Scientist: A lone tryptophan lies among the helices of this site, surrounded by lysines and aliphatic side chains. The target is a DUF4890 domain-containing protein from Chitinophagaceae, or possibly one domain of it.

Its sequence is: MFLFLSISVNAQNTMQSPTYRATKLTEWMKKDLQLTDGQASKIQDINLKYANKTEEVKNSTVGKRQKIQTLKNNERAKDAELKQVLNETQYKTYVNKKNELKEKVKEEERVRKEGY

The starting design, a 63-residue minibinder, is: MDEIIEIASKLLKENPENKWLVLDFAYHLLMRRIFESGESDDEDDELFRRAEKRIEAAEKEEE

In silico complex, binder last:
Amino acid sequence: MFLFLSISVNAQNTMQSPTYRATKLTEWMKKDLQLTDGQASKIQDINLKYANKTEEVKNSTVGKRQKIQTLKNNERAKDAELKQVLNETQYKTYVNKKNELKEKVKEEERVRKEGY
Amino acid sequence: MDEIIEIASKLLKENPENKWLVLDFAYHLLMRRIFESGESDDEDDELFRRAEKRIEAAEKEEE
Repeated sequence: MFLFLSISVNAQNTMQSPTYRATKLTEWMKKDLQLTDGQASKIQDINLKYANKTEEVKNSTVGKRQKIQTLKNNERAKDAELKQVLNETQYKTYVNKKNELKEKVKEEERVRKEGY
Repeated sequence: MDEIIEIASKLLKENPENKWLVLDFAYHLLMRRIFESGESDDEDDELFRRAEKRIEAAEKEEE
């Protein structure tokens, strides 16, 4: 006698689900930035809102340049909302970690492209 | 495309404490690169499906 719901749950517990991604990101932020329960609730709402906006871009029929611009605009808007909820130290930690990833990508792309 | 997936996998291995930040970052990076390089909407959908599976597999390797 086993669960009839496992298929549905598995489909929603993947990287394809914006709710799953938003929830996992919020759990990480709560731990890493030491969010209060009140902050975590607000951050979950923000992360879900912007995960859904990313899905809208993915599924839209607009041109590729517009999709890229919208992703960039969404990232800035998300960070602005996060800044209103996070304290200064939490926000700086978050931004610094994101910037480290951006720099690592730039370095990897330069090395792979050039080889000098 | 495979280059970007390799970079994402490396970031996951180098940043295990920040796993979900890296995954969120990689997801958006791959999406942007697919839009930059895509020839048609059908090709973009297939590239995206493959990239999502590879990122999901990499996520499971990181425990």

Colleague: That tryptophan is the target's W28, and the binder rests against it using its middle helix and the preceding loop. The structures and binding effects we discuss, however plausible, are computed rather than measured.

Scientist: Each design is built on the running best and compared with it. Take E6Y, W20Y and E56S together. In helix 1, binder E6 forms a salt bridge with target R112. In helix 2, W20 packs against the target's M15, Y20, K24 and W28, and in helix 3, E56 meets its T14 and M15. Do these substitutions damage the interface?

Colleague: No, they likely benefit binding, and this becomes the running best. Binder Y6 only grazes target E108 and R112, and the smaller ring at position 20 keeps just K24. Binder S56 hydrogen-bonds to target N13, while L23 gains contact with T14. Smaller side chains may let the binder settle closer there, but no single substitution can take the credit.

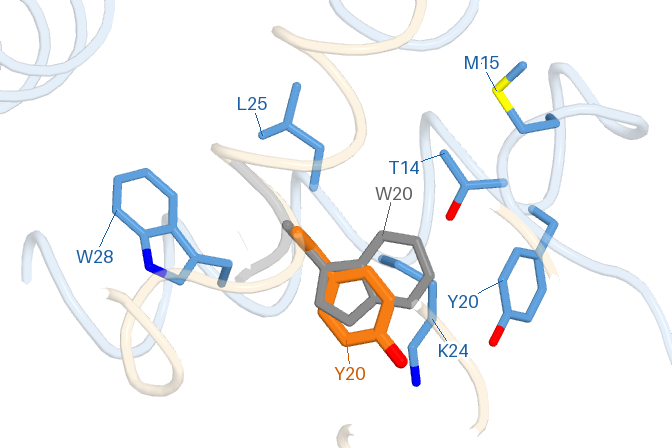
W20Y near target M15, Y20, K24 and W28, with the old side chain gray, the new one orange and target residues blue. Throughout, dashed lines are the polar contacts of just the one model drawn; the text goes by what most predictions agree on, which may be fewer bonds.

Scientist: Binder S37, in helix 2, has no steady contact with the target. Is the S37Y variant predicted to be the better binder?

Colleague: No, predicted worse. The tyrosine finds no partner either. Elsewhere some contacts form and others go, including binder D24's salt bridge with target R21, but they offer no clear explanation.

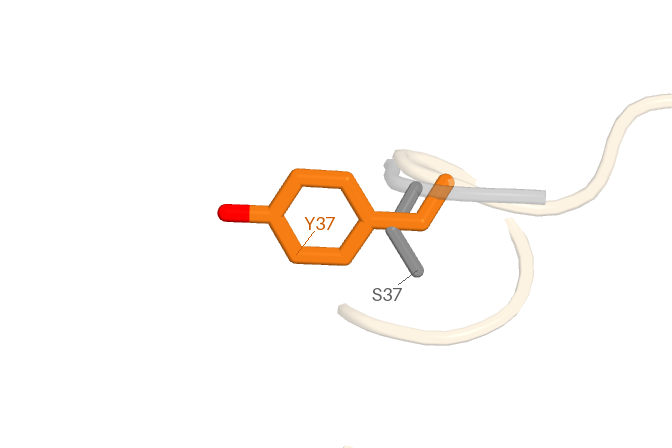
S37Y, with no target residue close enough to be drawn.

Scientist: Binder I55, in helix 3, packs against target M15. Does I55L enhance binding?

Colleague: Yes, it is predicted to, and it joins the running best. Leucine still meets M15. Binder L23 moves from target T14 onto M15, and Y27 gains a hydrogen bond to R21, although D24 loses its salt bridge there. Leucine branches farther from the backbone and suits helices, which may improve the fit around the methionine.

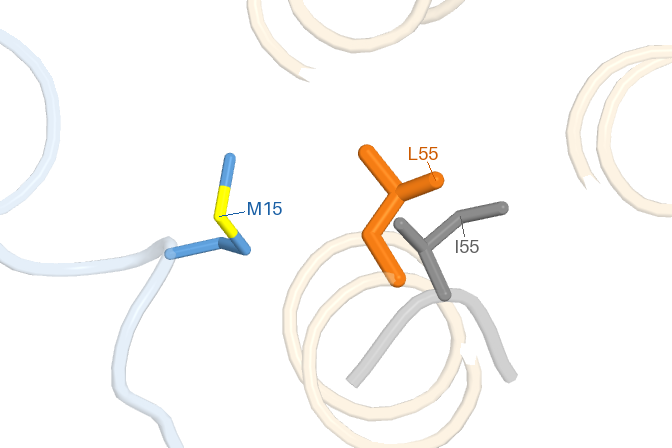
I55L beside target M15.

Scientist: Binder V22, in helix 2, rests on target L101. Does V22I harm the interface?

Colleague: No, binding likely holds, and the running best keeps valine. Isoleucine meets the same leucine, with small gains and losses elsewhere. The extra carbon seems tolerated but brings no evident benefit.

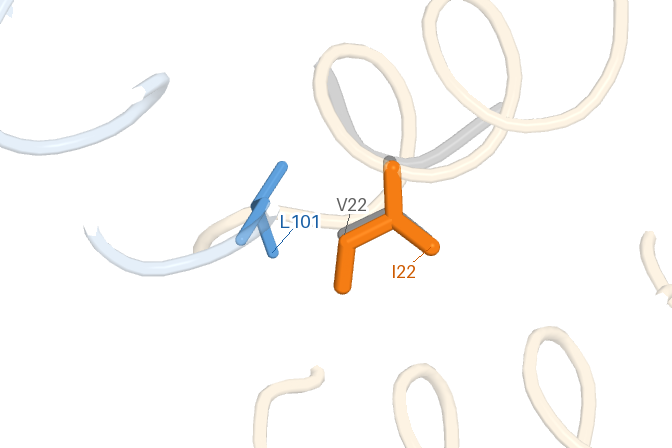
V22I beside target L101.

Scientist: Binder F25, on the same helix, lies across target L101, K102 and V105. Is F25D predicted to bind better?

Colleague: No, predicted worse. Aspartate only brushes target K98 and L101, and binder K10 loses its salt bridge with E108. Nearby lysines might seem to invite an acid, but this patch probably needs a broad nonpolar side chain to cover the leucine, the valine and a lysine's carbon stem.

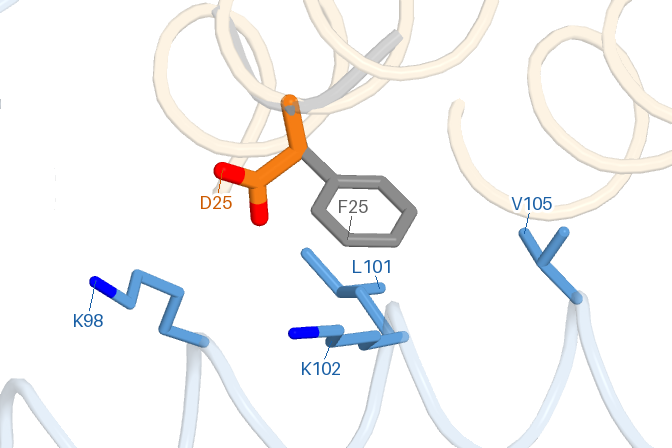
F25D among target K98, L101, K102 and V105.

Scientist: Consider L11I, L21F and F25Y. Binder L11, in helix 1, touches target L101 and K104. In helix 2, L21 touches W28, K97 and L101, and F25 covers the patch we just discussed. Does the combination enhance binding?

Colleague: No, it is predicted to reduce binding. Binder I11 adds target V105, F21 adds K98, and Y25 keeps the phenylalanine's partners. However, the binder's loop residue N18 stops packing against W28 and K97, and L29 leaves V105. The larger ring at 21 may crowd the loop, though the effects cannot be separated.

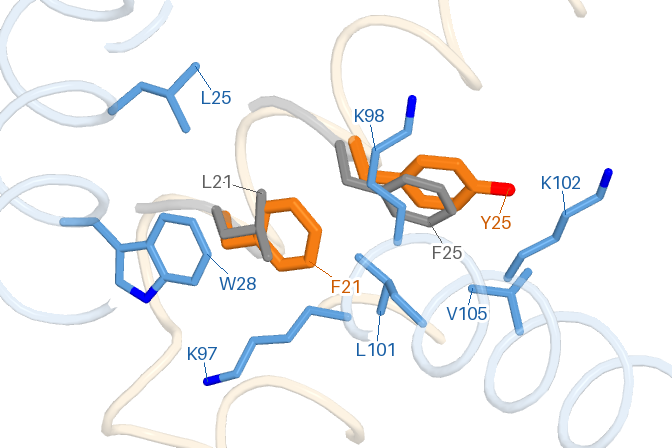
L21F and F25Y near target W28, K97, K98, L101 and V105.

Scientist: Binder D44, in helix 3, forms a salt bridge with target K64. Does D44A damage the interface?

Colleague: No, binding likely holds, and the running best is unchanged. Alanine hardly reaches K64. The salt bridge may be worth little because water competes for both charges.

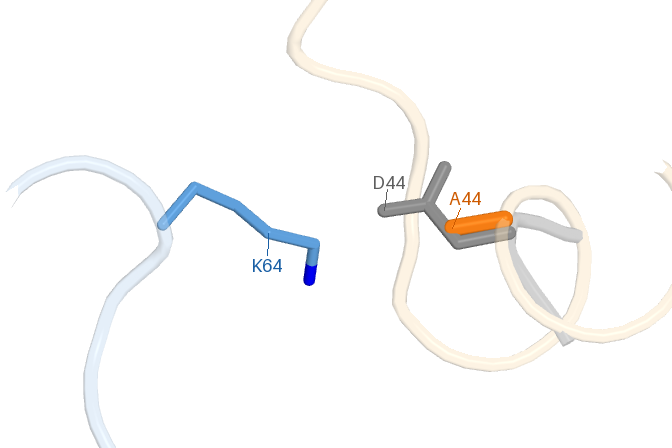
D44A near target K64.

Scientist: Binder Y6 only grazes target E108 and R112. Is Y6F predicted to be the better binder?

Colleague: No, predicted comparable, so tyrosine stays. Phenylalanine packs against R112, but neither that contact nor the missing hydroxyl seems to matter much.

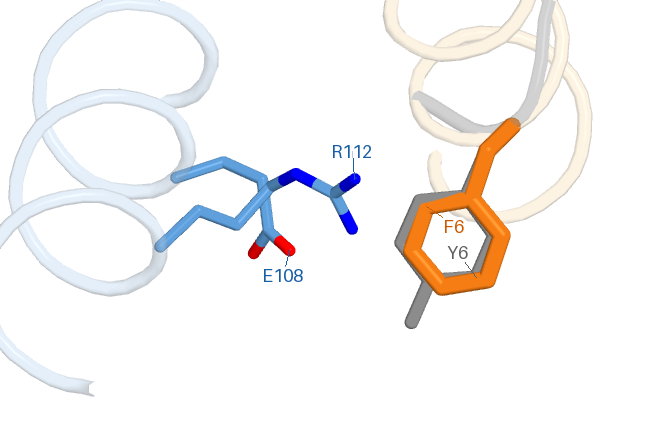
Y6F near target E108 and R112.

Scientist: Now pair L11I and L21F with R32I. Binder L11 and L21 flank target L101, with L21 also on W28, while R32 in helix 2 packs against I68. Does this enhance binding?

Colleague: No, the prediction is weaker binding. Binder I11 keeps only target L101, F21 adds K98, and I32 scarcely reaches I68 and L71. Binder N18 again stops packing against W28 and K97. That casts suspicion on the recurring L11I and L21F pair, without isolating either.

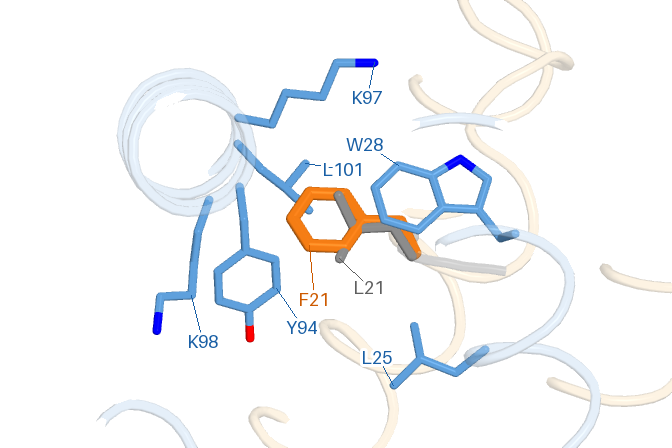
L21F among target L25, W28, Y94, K97, K98 and L101.

Scientist: Binder K60, in helix 3, just skims target A11 and Q12. Does K60N hurt the interface?

Colleague: Yes, binding likely suffers. Asparagine makes no steady target contact, and binder N18 loses its packing on W28. Asparagine is less favorable in helices, but the contacts alone give little explanation.

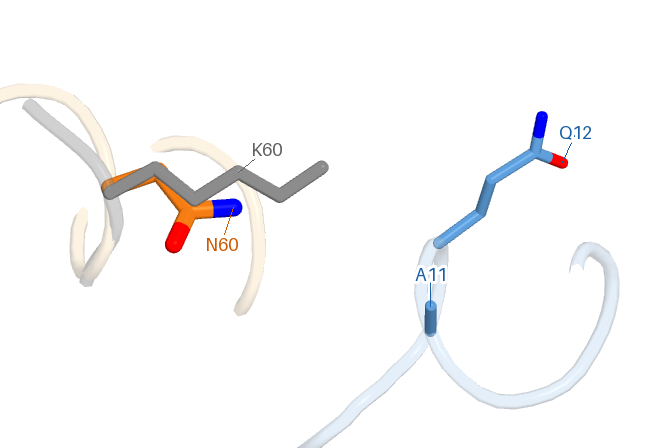
K60N near target A11 and Q12.

Scientist: What about K60W, replacing the same lightly engaged lysine? Is that predicted to bind better?

Colleague: No, predicted worse, even though tryptophan packs against target T14. Since both a small polar residue and a large aromatic one fall short, lysine's charge or flexibility may matter in a way the contacts don't reveal.

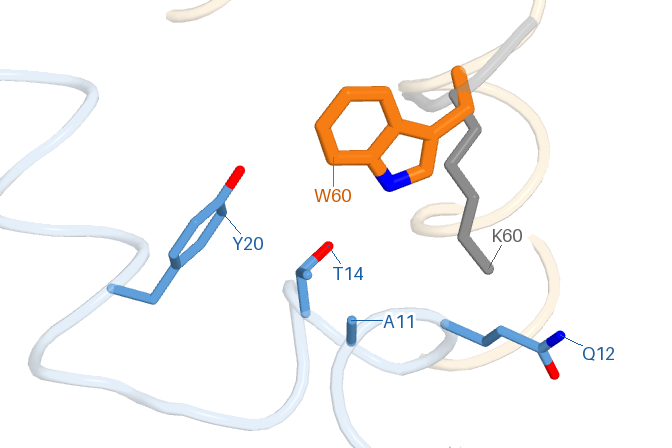
K60W near target A11, Q12, T14 and Y20.

Scientist: Take N15P, Y27F and H28E. Binder N15, in the loop, grazes target L101 and K104. In helix 2, Y27 packs against M15 and R21 and hydrogen-bonds to R21 and E55, while H28 packs against T54 and hydrogen-bonds to it. Do these enhance binding?

Colleague: No, predicted binding falls sharply, and no reliable bound arrangement emerges. Phenylalanine lacks the hydrogen-bonding hydroxyl, glutamate brings a negative charge near target E55, and proline restricts the loop. Any of these could contribute.

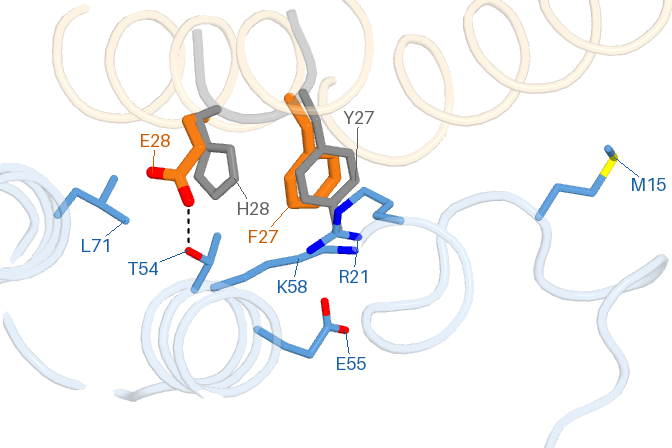
Y27F and H28E near target M15, R21, T54 and E55.

Scientist: Binder L23, in helix 2, packs against target M15. Does L23M damage the interface?

Colleague: No, binding likely holds, and leucine stays. Methionine gives up that packing and only brushes target Q16, while binder S56 trades its hydrogen bond to the M15 backbone for one to Q16. A flexible nonpolar side chain seems to be accommodated.

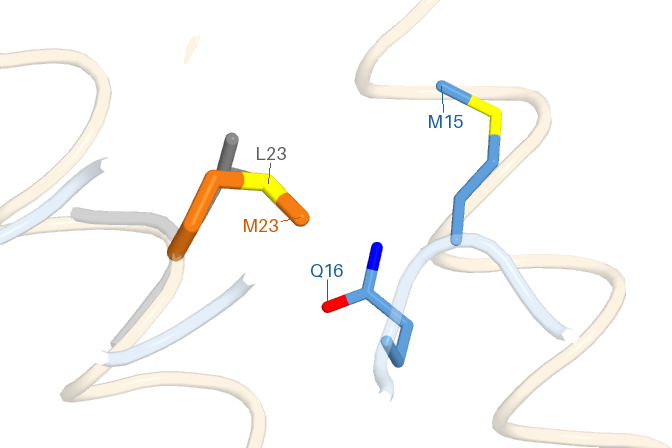
L23M near target M15 and Q16.

Scientist: Consider E3D, Y27V and L29I. Binder E3, in helix 1, packs against target R112 and forms a salt bridge with it. Y27 bridges the target's R21 and E55, and L29, also in helix 2, rests on V105. Is this predicted to be the better binder?

Colleague: No, predicted far worse. Binder D3 keeps the salt bridge, but I29 loses V105. V27 still packs against target M15 and R21 but cannot supply the tyrosine's hydrogen bonds, and binder H28 loses its bond to T54. Disruption of this polar cluster is a plausible cause, though the other substitutions may share the blame.

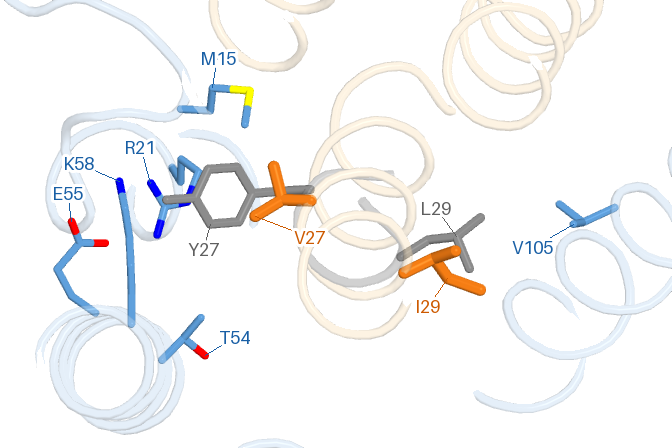
Y27V and L29I near target M15, R21, T54, E55 and V105.

Scientist: How about L11I, E14Q and V22L? Binder L11 and V22 both touch target L101, and L11 also meets K104, which E14 in helix 1 barely reaches. Do they enhance binding?

Colleague: No, they are predicted to reduce it greatly. Binder I11 shifts from target L101 toward V105, Q14 has no steady partner, and L22 stays on L101. Binder F25 loses L101, and N18 no longer packs against W28 and K97. Reshaping the side chains around L101 may unsettle the whole patch, but no substitution is isolated.

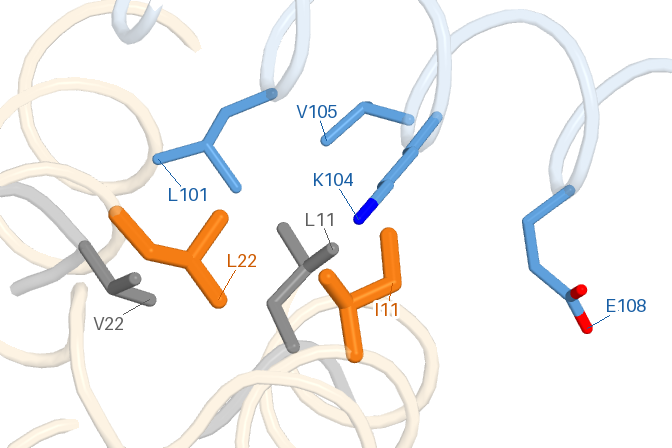
L11I and V22L near target L101, K104, V105 and E108.

Scientist: Binder E59, in helix 3, hydrogen-bonds to the target's T14 and Y20 and packs against that tyrosine. Does E59Q damage the interface?

Colleague: Yes, binding likely suffers badly. Glutamine keeps both interactions with target Y20 but loses the bond to T14. The shape is nearly identical, so the carboxylate probably matters, through its charge or its ability to accept hydrogen bonds on both oxygens.

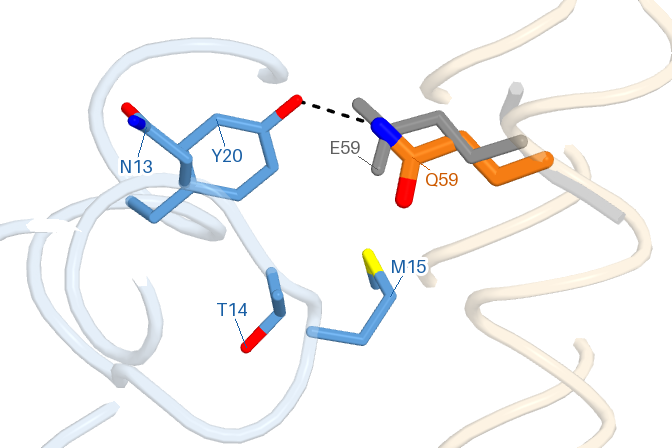
E59Q near target N13, T14, M15 and Y20.

Scientist: Return to binder L23, resting on target M15. Is L23D predicted to bind better?

Colleague: No, predicted far worse, with no dependable placement of the binder. Since methionine is tolerated here, the problem is probably more than lost leucine packing. Putting a charge into a nonpolar pocket carries a steep cost in lost hydration.

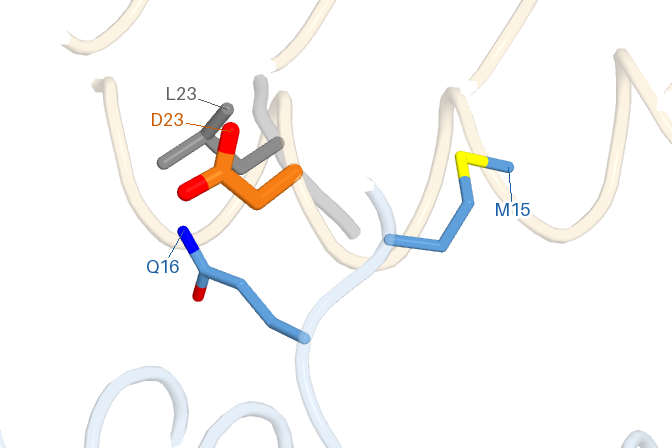
L23D near target M15 and Q16.

Scientist: Binder S56 packs against target N13 and hydrogen-bonds to the backbone of T14 and M15. Does S56F enhance binding?

Colleague: No, it is predicted to reduce binding. Phenylalanine packs against T14 and M15 but cannot make those hydrogen bonds, and binder E52 loses its packing on target Q16. A small hydroxyl-bearing residue seems to suit this stretch of backbone better than a bulky ring.

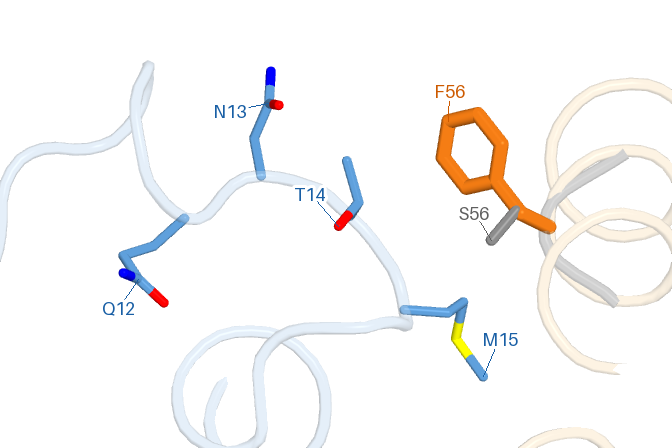
S56F near target Q12, N13, T14 and M15.

Scientist: Which design is the best overall?

Colleague: The one carrying E6Y, W20Y, E56S and I55L. It is predicted to bind far better than the starting design, with a confidently modelled interface.

Its sequence is: MDEIIYIASKLLKENPENKYLVLDFAYHLLMRRIFESGESDDEDDELFRRAEKRLSAAEKEEE

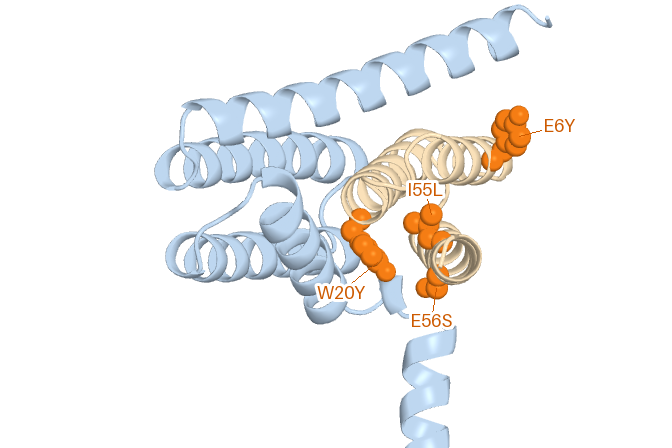
The final complex, with the target pale blue, the binder pale orange and side chains that differ from the start as orange spheres.

Scientist: So what does this target want from a binder?

Colleague: The predictions favor nonpolar cover for two patches. Around target M15, that means leucine at binder position 55 and leucine or methionine at 23. Along target W28, L101 and V105, it means binder L11, L21, F25 and L29, with valine or isoleucine at 22, though several of these are tested only in combination. Binder M31 and F35 also pack near target L71, but remain untested.

The predictions also favor well-placed polar groups: binder E59 for target T14 and Y20, and a small serine at 56 for the nearby backbone. Binder Y27 and H28 look worth keeping for target R21, E55 and T54, on evidence from combined substitutions. K60 and S37 are preferred for unclear reasons, while positions 6 and 44 have some freedom. The predictions argue against aspartate at 23 or 25, a neutral amide at 59, and bulky rings at 56 or 60, even where they add packing.